User: I have a nanobody designed against bacterial small ribosomal subunit protein bS20.

The target sequence is: MPHHKSCKKRLITAKKRNERNRQNRAMMRSRIKNYRTNVEQMSAEDKAEAVSSMYSLIDSQARKGLMPRSRASRLKARMAAAAAK

The starting nanobody is: EVQLVESGGGVVQPGGSLRLSCAASGFTLSDYLMYWYRQAAGIERELIAMIIDDGIIAYVDSVKGRFTISRDNSENTMYLQMNSLRAEDTGLYYCAAFGPRRSRRHPPLYWGQGTLVTVSS

Predicted complex (target, then binder):
């Protein structure tokens, strides 16, 4: 049946995408937790670097469609506010 | 070549105001995360304000309510409006840029030369 190969390919592609998304979510949780735990105690230069790194990561997530723009914007604002304490 | 040039520093009485400028060249300022720092004699540089993304701004508590950061993308320039200046605001003020944002590499933090602000009684 001609659709069998097409369905099998779509299932394999969906499994790969789901695995990447799971790994990405775990990575994001880890990075956000580490940032929140450490940023207040960083030096002024380390804070700027940490904010920049988190901003770049979050912006990339939004551009790739892995996070809604409104959620990404809110998260960036929280990262900046945490560095300013 | 990335270059940042600060200007607008000077001598002012307590309670006075100054507006600092950070003119960027060699890059588009809106592609970078932008920061203001200051350094008093014998003290480490202090991050005081940042502007990241379109309109995400944060200040340290010591300047909150007195300083306002802004950006004019058509002039490729960042500003720091400083009001209600105090003697402890005396120092060398630097702008800094981190980017470009899209680089996977660990991009450098670029610095300007600084502009001196003196608040004397």
């Amino acid at each position: 049946m001609p659709h069998h190969k097409s369905c099998k390919k779509r299932l394999i592609t969906a499994k790969k995408r789901n695995e990447r998304n799971r790994q990405n979510r775990a990575m994001m949780r880890s990075r956000i937790k580490n940032y929140r735990t450490n940023v207040e105690q960083m030096s002024a230069e380390d804070k700027a670097e940490a904010v920049s790194s988190m901003y770049s990561l979050i912006d990339s997530q939004a551009r790739k469609g892995l996070m809604p723009r409104s959620r990404a914007s809110r998260l960036k604002a929280r990262m900046a506010a945490a560095a300013a304490k | 070549e990335v270059q940042l040039v600060e200007s607008g520093g000077g001598v002012v009485q307590p309670g006075g105001s100054l507006r600092l400028s950070c003119a960027a060249s060699g890059f588009t300022l809106s592609d970078y995360l932008m920061y203001w720092y200051r350094q008093a004699a014998g003290i480490e540089r202090e991050l005081i304000a940042m502007i990241i993304d379109d309109g995400i701004i944060a200040y340290v508590d010591s300047v909150k309510g007195r300083f306002t950061i802004s950006r004019d993308n058509s002039e490729n320039t960042m500003y720091l409006q400083m009001n209600s200046l105090r003697a402890e605001d005396t120092g060398l003020y630097y702008c800094a840029a981190f980017g470009p944002r899209r680089s996977r590499r660990h991009p450098p933090l670029y610095w300007g030369q600084g502009t001196l602000v003196t608040v004397s009684s």

How does it sit on the target?

Reply: It lies across a helical surface. The structures and binding effects described here are all computed, and only experiments could confirm them. Residues are numbered sequentially along each chain, not by an antibody scheme.

In the binder's CDR1 loop, L33 rests on target S52 and Y55, while Y35 hydrogen-bonds to the backbone of target A48. In CDR2, M50 touches target V51 and A80, I52 meets V51 and Y55, I56 lies against K76 and A77, and A58 sits on A80. Binder D53 hydrogen-bonds to target Y55 and forms a salt bridge with K76.

In CDR3, F98 covers target E49 and S52, while R101 and H106 hydrogen-bond to target Y55 and E49, respectively. From the framework, Y37 bonds to the backbone of target A44, and W111 leans on target E45.

User: Each trial is compared with the parent sequence, meaning the best design so far. Could I56Y boost the binder's affinity for the target?

Reply: No, it is predicted to reduce binding. Isoleucine fits against target K76 and A77, whereas the tyrosine variant has no reliable placement. The large ring may suit that spot less well than a compact aliphatic group.

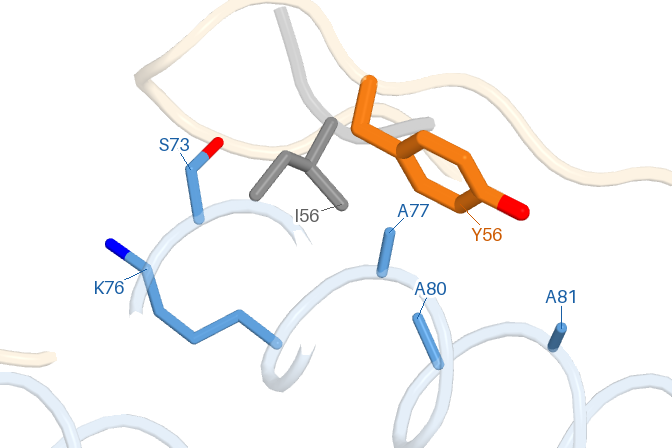
I56Y is shown near target K76, A77 and A80, with the old side chain gray, the new one orange and target residues blue. The close-ups each come from a single predicted structure, whose polar contacts are dashed; some don't hold up in repeat predictions, and the text doesn't count them.

User: What's M50Q likely to do to binding?

Reply: It is expected to diminish it greatly. Methionine spans target V51 and A80, both nonpolar, and with glutamine the binder's position becomes uncertain. Glutamine has similar reach, but those side chains offer its amide no hydrogen bonds, which probably makes it costly to bury.

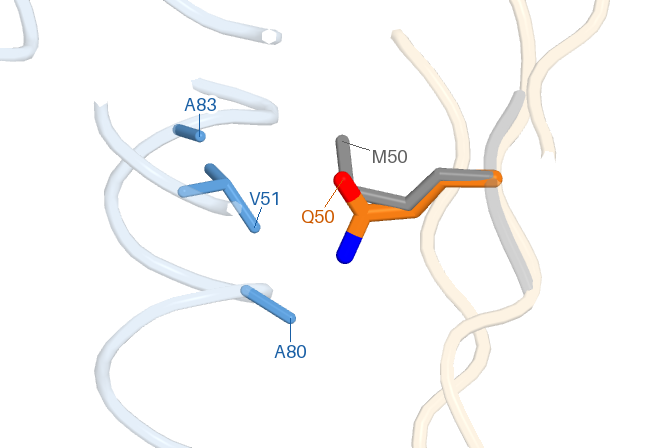
M50Q is overlaid on the parent's pose beside target V51, A80 and A83.

User: Does L33D render the binder less effective?

Reply: Yes, far less effective, by prediction. Leucine lies against target S52 and the ring of Y55, and no dependable complex emerges with aspartate. The change plausibly removes nonpolar cover from that ring and puts a charge where water has poor access.

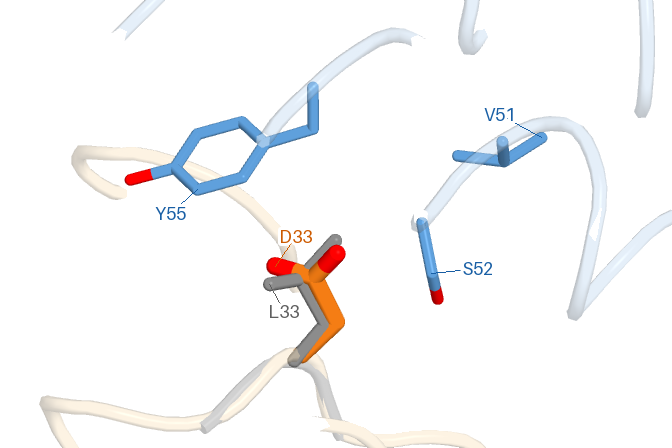
L33D is superimposed on the parent's pose near target V51, S52 and Y55.

User: Is binding lost with M50F?

Reply: Yes, predicted binding declines, though less than with glutamine. The variant cannot be placed with confidence, so its contacts are unknown. Phenylalanine keeps the position nonpolar, but a rigid ring may not settle between target V51 and A80 as flexible methionine does.

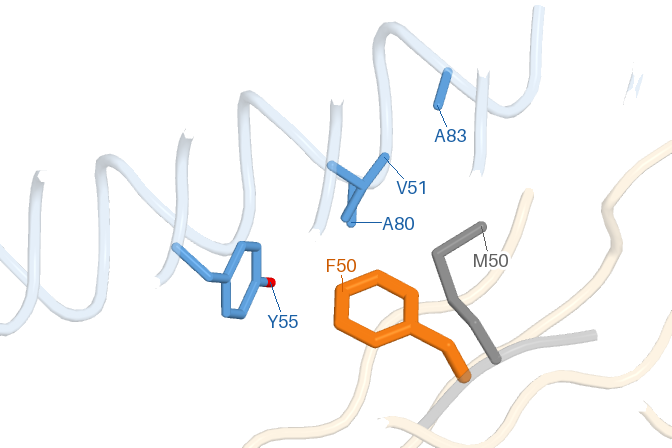
M50F appears with target V51, Y55, A80 and A83.

User: How does I56S alter the way the binder recognises the target?

Reply: Modelled recognition worsens, and no clear binding arrangement emerges. Serine is small and polar, so it presumably lacks the carbon surface that isoleucine lays against target K76 and A77.

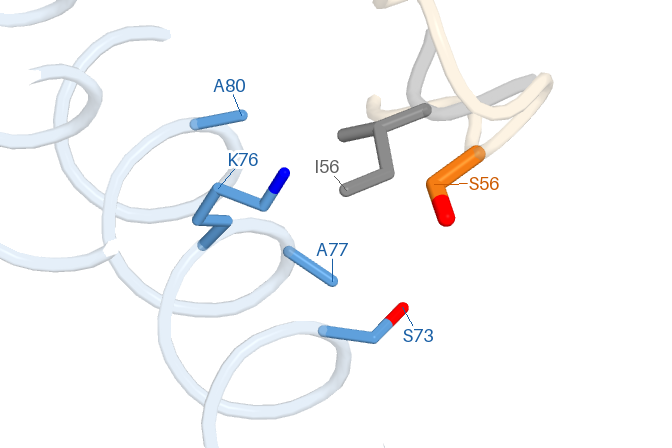
I56S is drawn beside target S73, K76, A77 and A80.

User: Could A58M strengthen binding?

Reply: No, it is predicted to weaken it. The binder's alanine sits directly on target A80, and the methionine variant has no trustworthy pose. Two alanines let the chains approach closely, so a longer side chain may hold them apart.

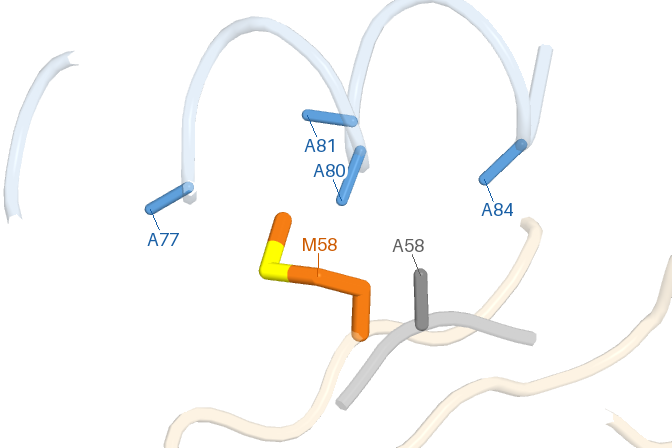
A58M is shown facing target A77, A80, A81 and A84.

User: What effect is H106K likely to have?

Reply: Essentially none on computed binding. Histidine touches target E49 and hydrogen-bonds to it, while lysine touches the same residue and forms a salt bridge. One polar link seems to stand in for the other, and the parent sequence keeps H106.

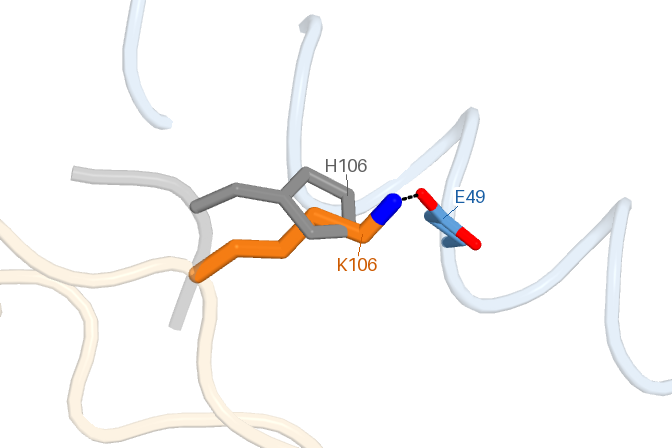
H106K appears next to target E49.

User: Does I56Q make the binder less effective?

Reply: Yes, it is expected to bind less well. How the glutamine variant sits is unresolved. It is longer than serine yet also falls short, suggesting that the patch at target K76 and A77 needs nonpolar character as well as reach.

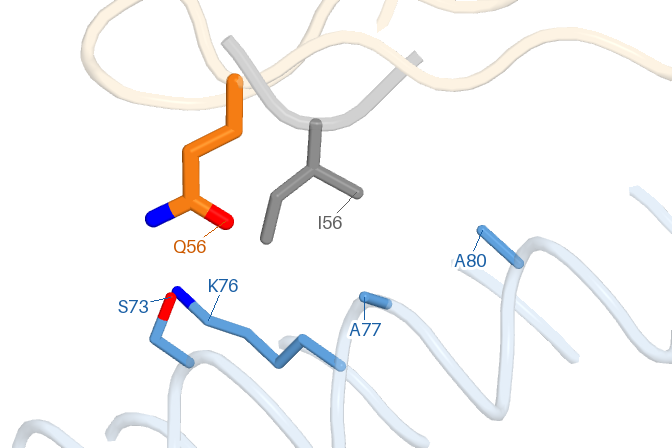
I56Q is shown with target S73, K76, A77 and A80.

User: Does Y35A cost any binding?

Reply: Yes, modelled binding declines. Tyrosine both rests on target A48 and hydrogen-bonds to its backbone. The alanine variant's placement is uncertain, but a methyl group cannot make that bond and probably cannot fill the ring's space.

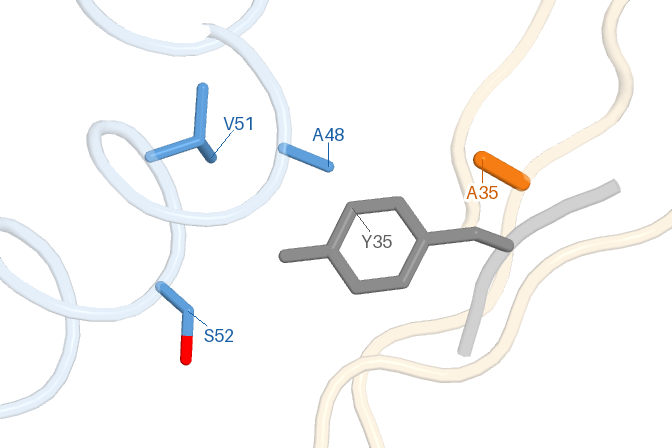
Y35A is drawn near target A48, V51 and S52.

User: How does I52K affect recognition of the target?

Reply: Predicted recognition worsens sharply. Isoleucine nestles against target V51 and Y55, while lysine yields no convincing complex. Its charged tip would probably have to shed water on this hydrophobic patch with little in return.

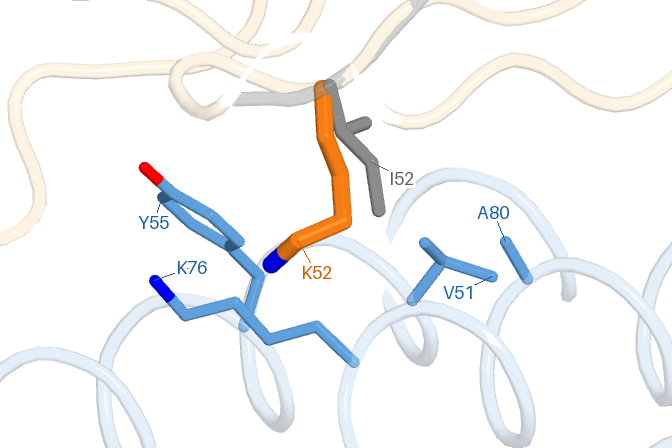
I52K is laid onto the parent's pose among target V51, Y55, K76 and A80.

User: Could D53L raise affinity?

Reply: No, predicted binding stays about level. Leucine still touches target Y55 but gives up aspartate's hydrogen bond to it and the salt bridge with target K76. The neighbouring binder residue D54 picks up a bridge to K76, which may compensate. The change is not carried forward.

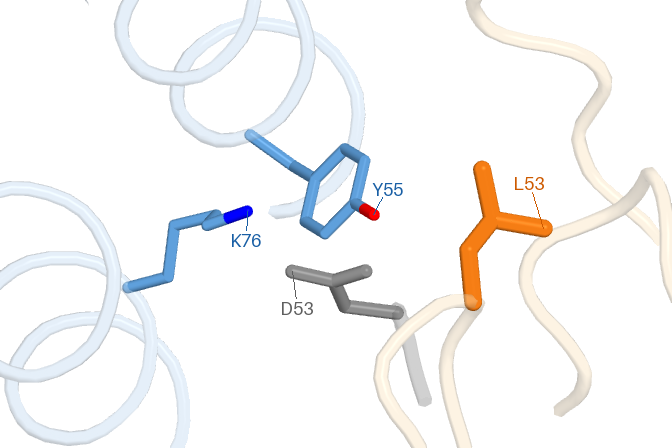
D53L appears beside target Y55 and K76.

User: What's D54K likely to do to binding?

Reply: It is predicted to enhance it, and K54 joins the parent sequence. Neither residue at this CDR2 position keeps a steady contact with the target. Elsewhere, binder M50 gains contact with target A83 and loses V51. These contacts do not clearly explain the gain.

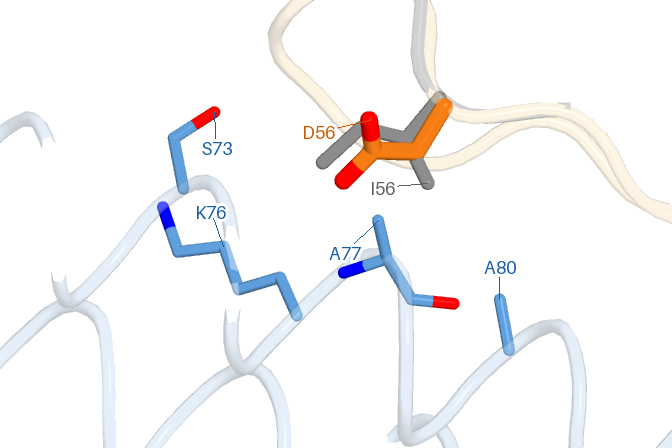
I56D is overlaid on the parent's pose near target S73, K76, A77 and A80.

User: That close-up concerns I56D, the trial just before D54K. Does I56D render the starting binder less effective?

Reply: Yes, it is predicted to be far less effective, and the variant cannot be reliably positioned. Despite the positive charge of target K76, aspartate seems a poor substitute for isoleucine's nonpolar contact with that residue and A77.

User: So where does D54K leave the parent sequence?

Reply: It is the starting design with D54K alone, and I56 is retained.

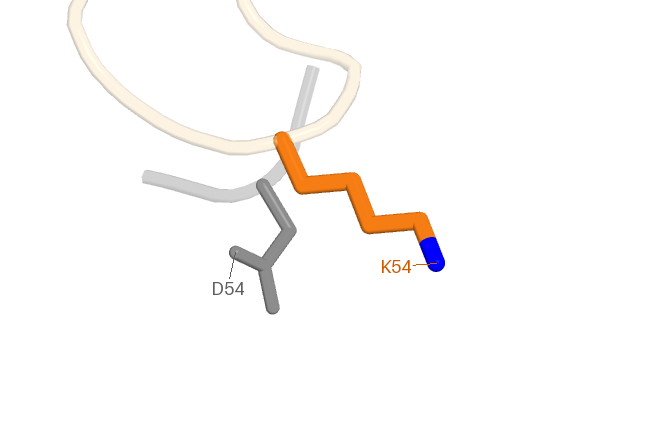
D54K is shown with no target residue close enough to be drawn.

User: Is binding lost with F98I?

Reply: No, computed binding improves, and the parent sequence now carries I98 along with K54. Isoleucine touches target E49 and S52 just as phenylalanine does, and binder M50 regains target V51. The smaller, branched side chain may let the surfaces seat more snugly.

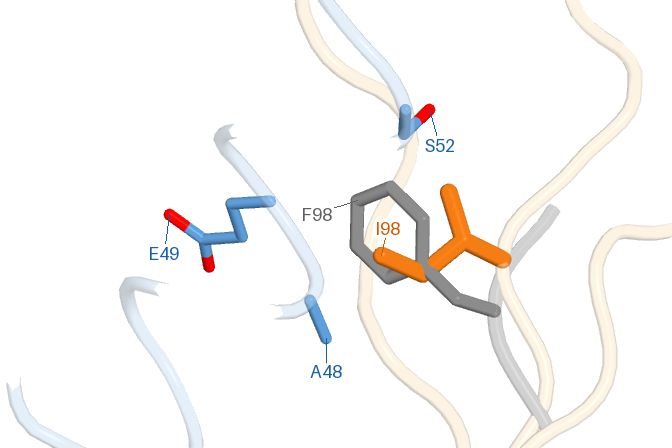
F98I is drawn against target A48, E49 and S52.

User: How does I56N alter recognition?

Reply: Modelled recognition becomes much worse. Asparagine keeps the contact with target A77 but loses K76. Binder M50 and I52 both come away from target V51, and binder D53 loses its hydrogen bond to Y55. This suggests that I56 helps seat the whole CDR2 loop.

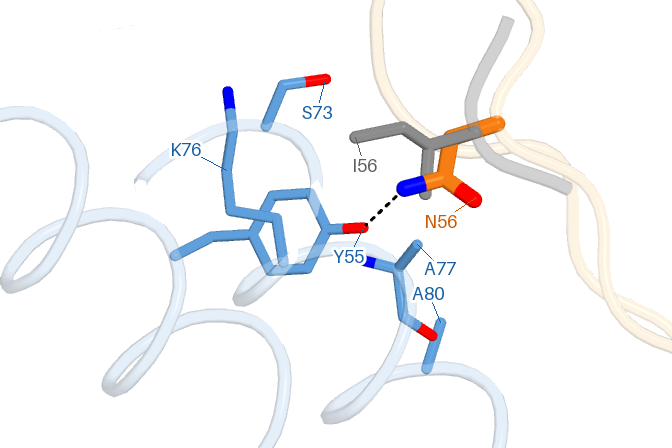
I56N appears among target Y55, S73, K76, A77 and A80.

User: Could I98A boost affinity?

Reply: No, it is expected to reduce binding severely. Isoleucine covers target E49 and S52, and with alanine no well-defined pose is found. The position evidently accepts something smaller than phenylalanine, but a lone methyl group probably leaves a gap.

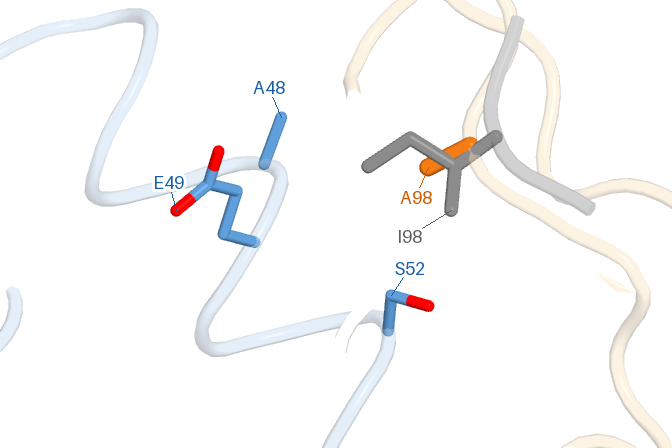
I98A is shown beside target A48, E49 and S52.

User: What is A58N likely to do?

Reply: It diminishes predicted binding greatly. Asparagine reaches target A81 in addition to alanine's partner A80, but binder M50 and I52 both lose target V51. As with methionine here, extra bulk may prop the interface open, so an added local contact can come at a larger cost nearby.

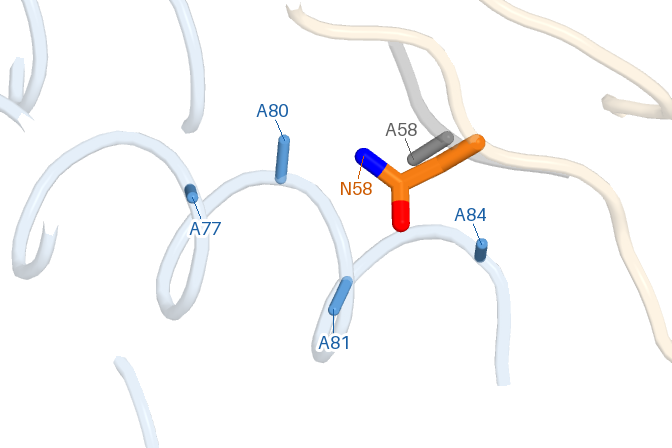
A58N is drawn opposite target A77, A80, A81 and A84.

User: With K54 and I98 in the parent sequence, does I56D make the binder less effective?

Reply: Yes, again far less effective in the predictions. Aspartate touches target Y55 in place of K76 and A77, and forms no salt bridge with the lysine. Binder I52 loses target V51, while binder D53 loses both its packing and its hydrogen bond with Y55. A short, charged side chain here appears to unsettle its neighbours.

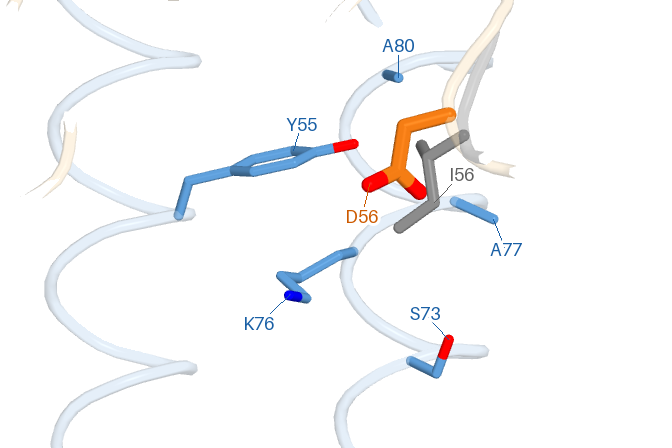
I56D is shown with target Y55, S73, K76, A77 and A80.

User: Is binding lost with R102S?

Reply: No, predicted binding increases, and the change is kept. In CDR3, arginine sits close to target R63, which is also positive. Serine removes that pairing, hydrogen-bonds to target D59 and makes a backbone hydrogen bond with target S56, as binder S103 now does too. Binder L33 loses target Y55, and binder D53 loses its salt bridge with K76, but the new bonds and reduced repulsion apparently outweigh those losses.

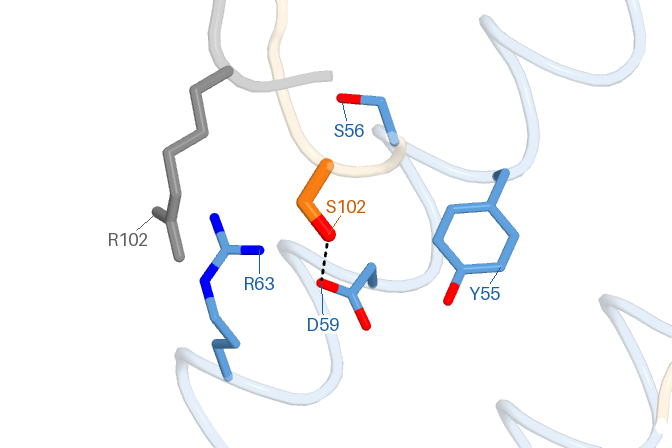
R102S is shown near target Y55, S56, D59 and R63, with the old binder laid onto the new pose.

User: Which design is best overall?

Reply: The one combining D54K, F98I and R102S, which is predicted to bind far better than the start and has a confidently modelled interface.

Its sequence is: EVQLVESGGGVVQPGGSLRLSCAASGFTLSDYLMYWYRQAAGIERELIAMIIDKGIIAYVDSVKGRFTISRDNSENTMYLQMNSLRAEDTGLYYCAAIGPRSSRRHPPLYWGQGTLVTVSS

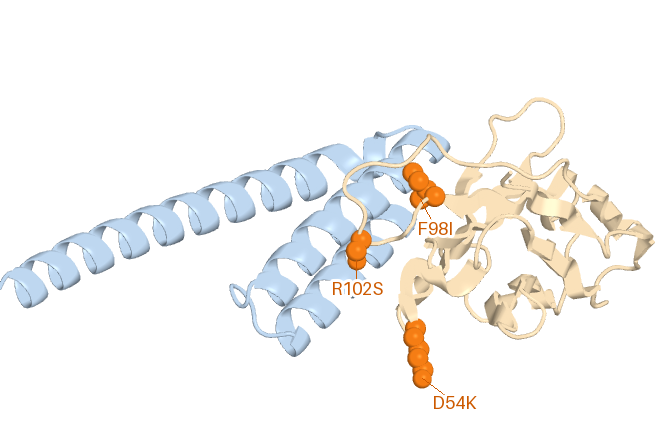
The whole final complex is shown with the target pale blue, the binder pale orange and the side chains that differ from the start as orange spheres.

User: What does this target want from a binder?

Reply: The predictions favor a closely fitted nonpolar core, with binder L33, M50, I52 and I56 covering target V51, S52, Y55, K76, A77 and A80. Size matters throughout: flexible methionine at binder position 50, isoleucine at 56, small alanine at 58, and isoleucine over either phenylalanine or alanine at 98.

Around that core, they favor binder Y35 bonding to the target's backbone and serine at 102, facing target S56 and D59. Lysine is preferred to aspartate at binder position 54, for no clear structural reason, while 53 tolerates leucine and 106 tolerates lysine.

They argue against polar or charged side chains in the core, even beside target K76, as well as rings at binder positions 50 and 56, added bulk at 58, and a positive charge next to target R63.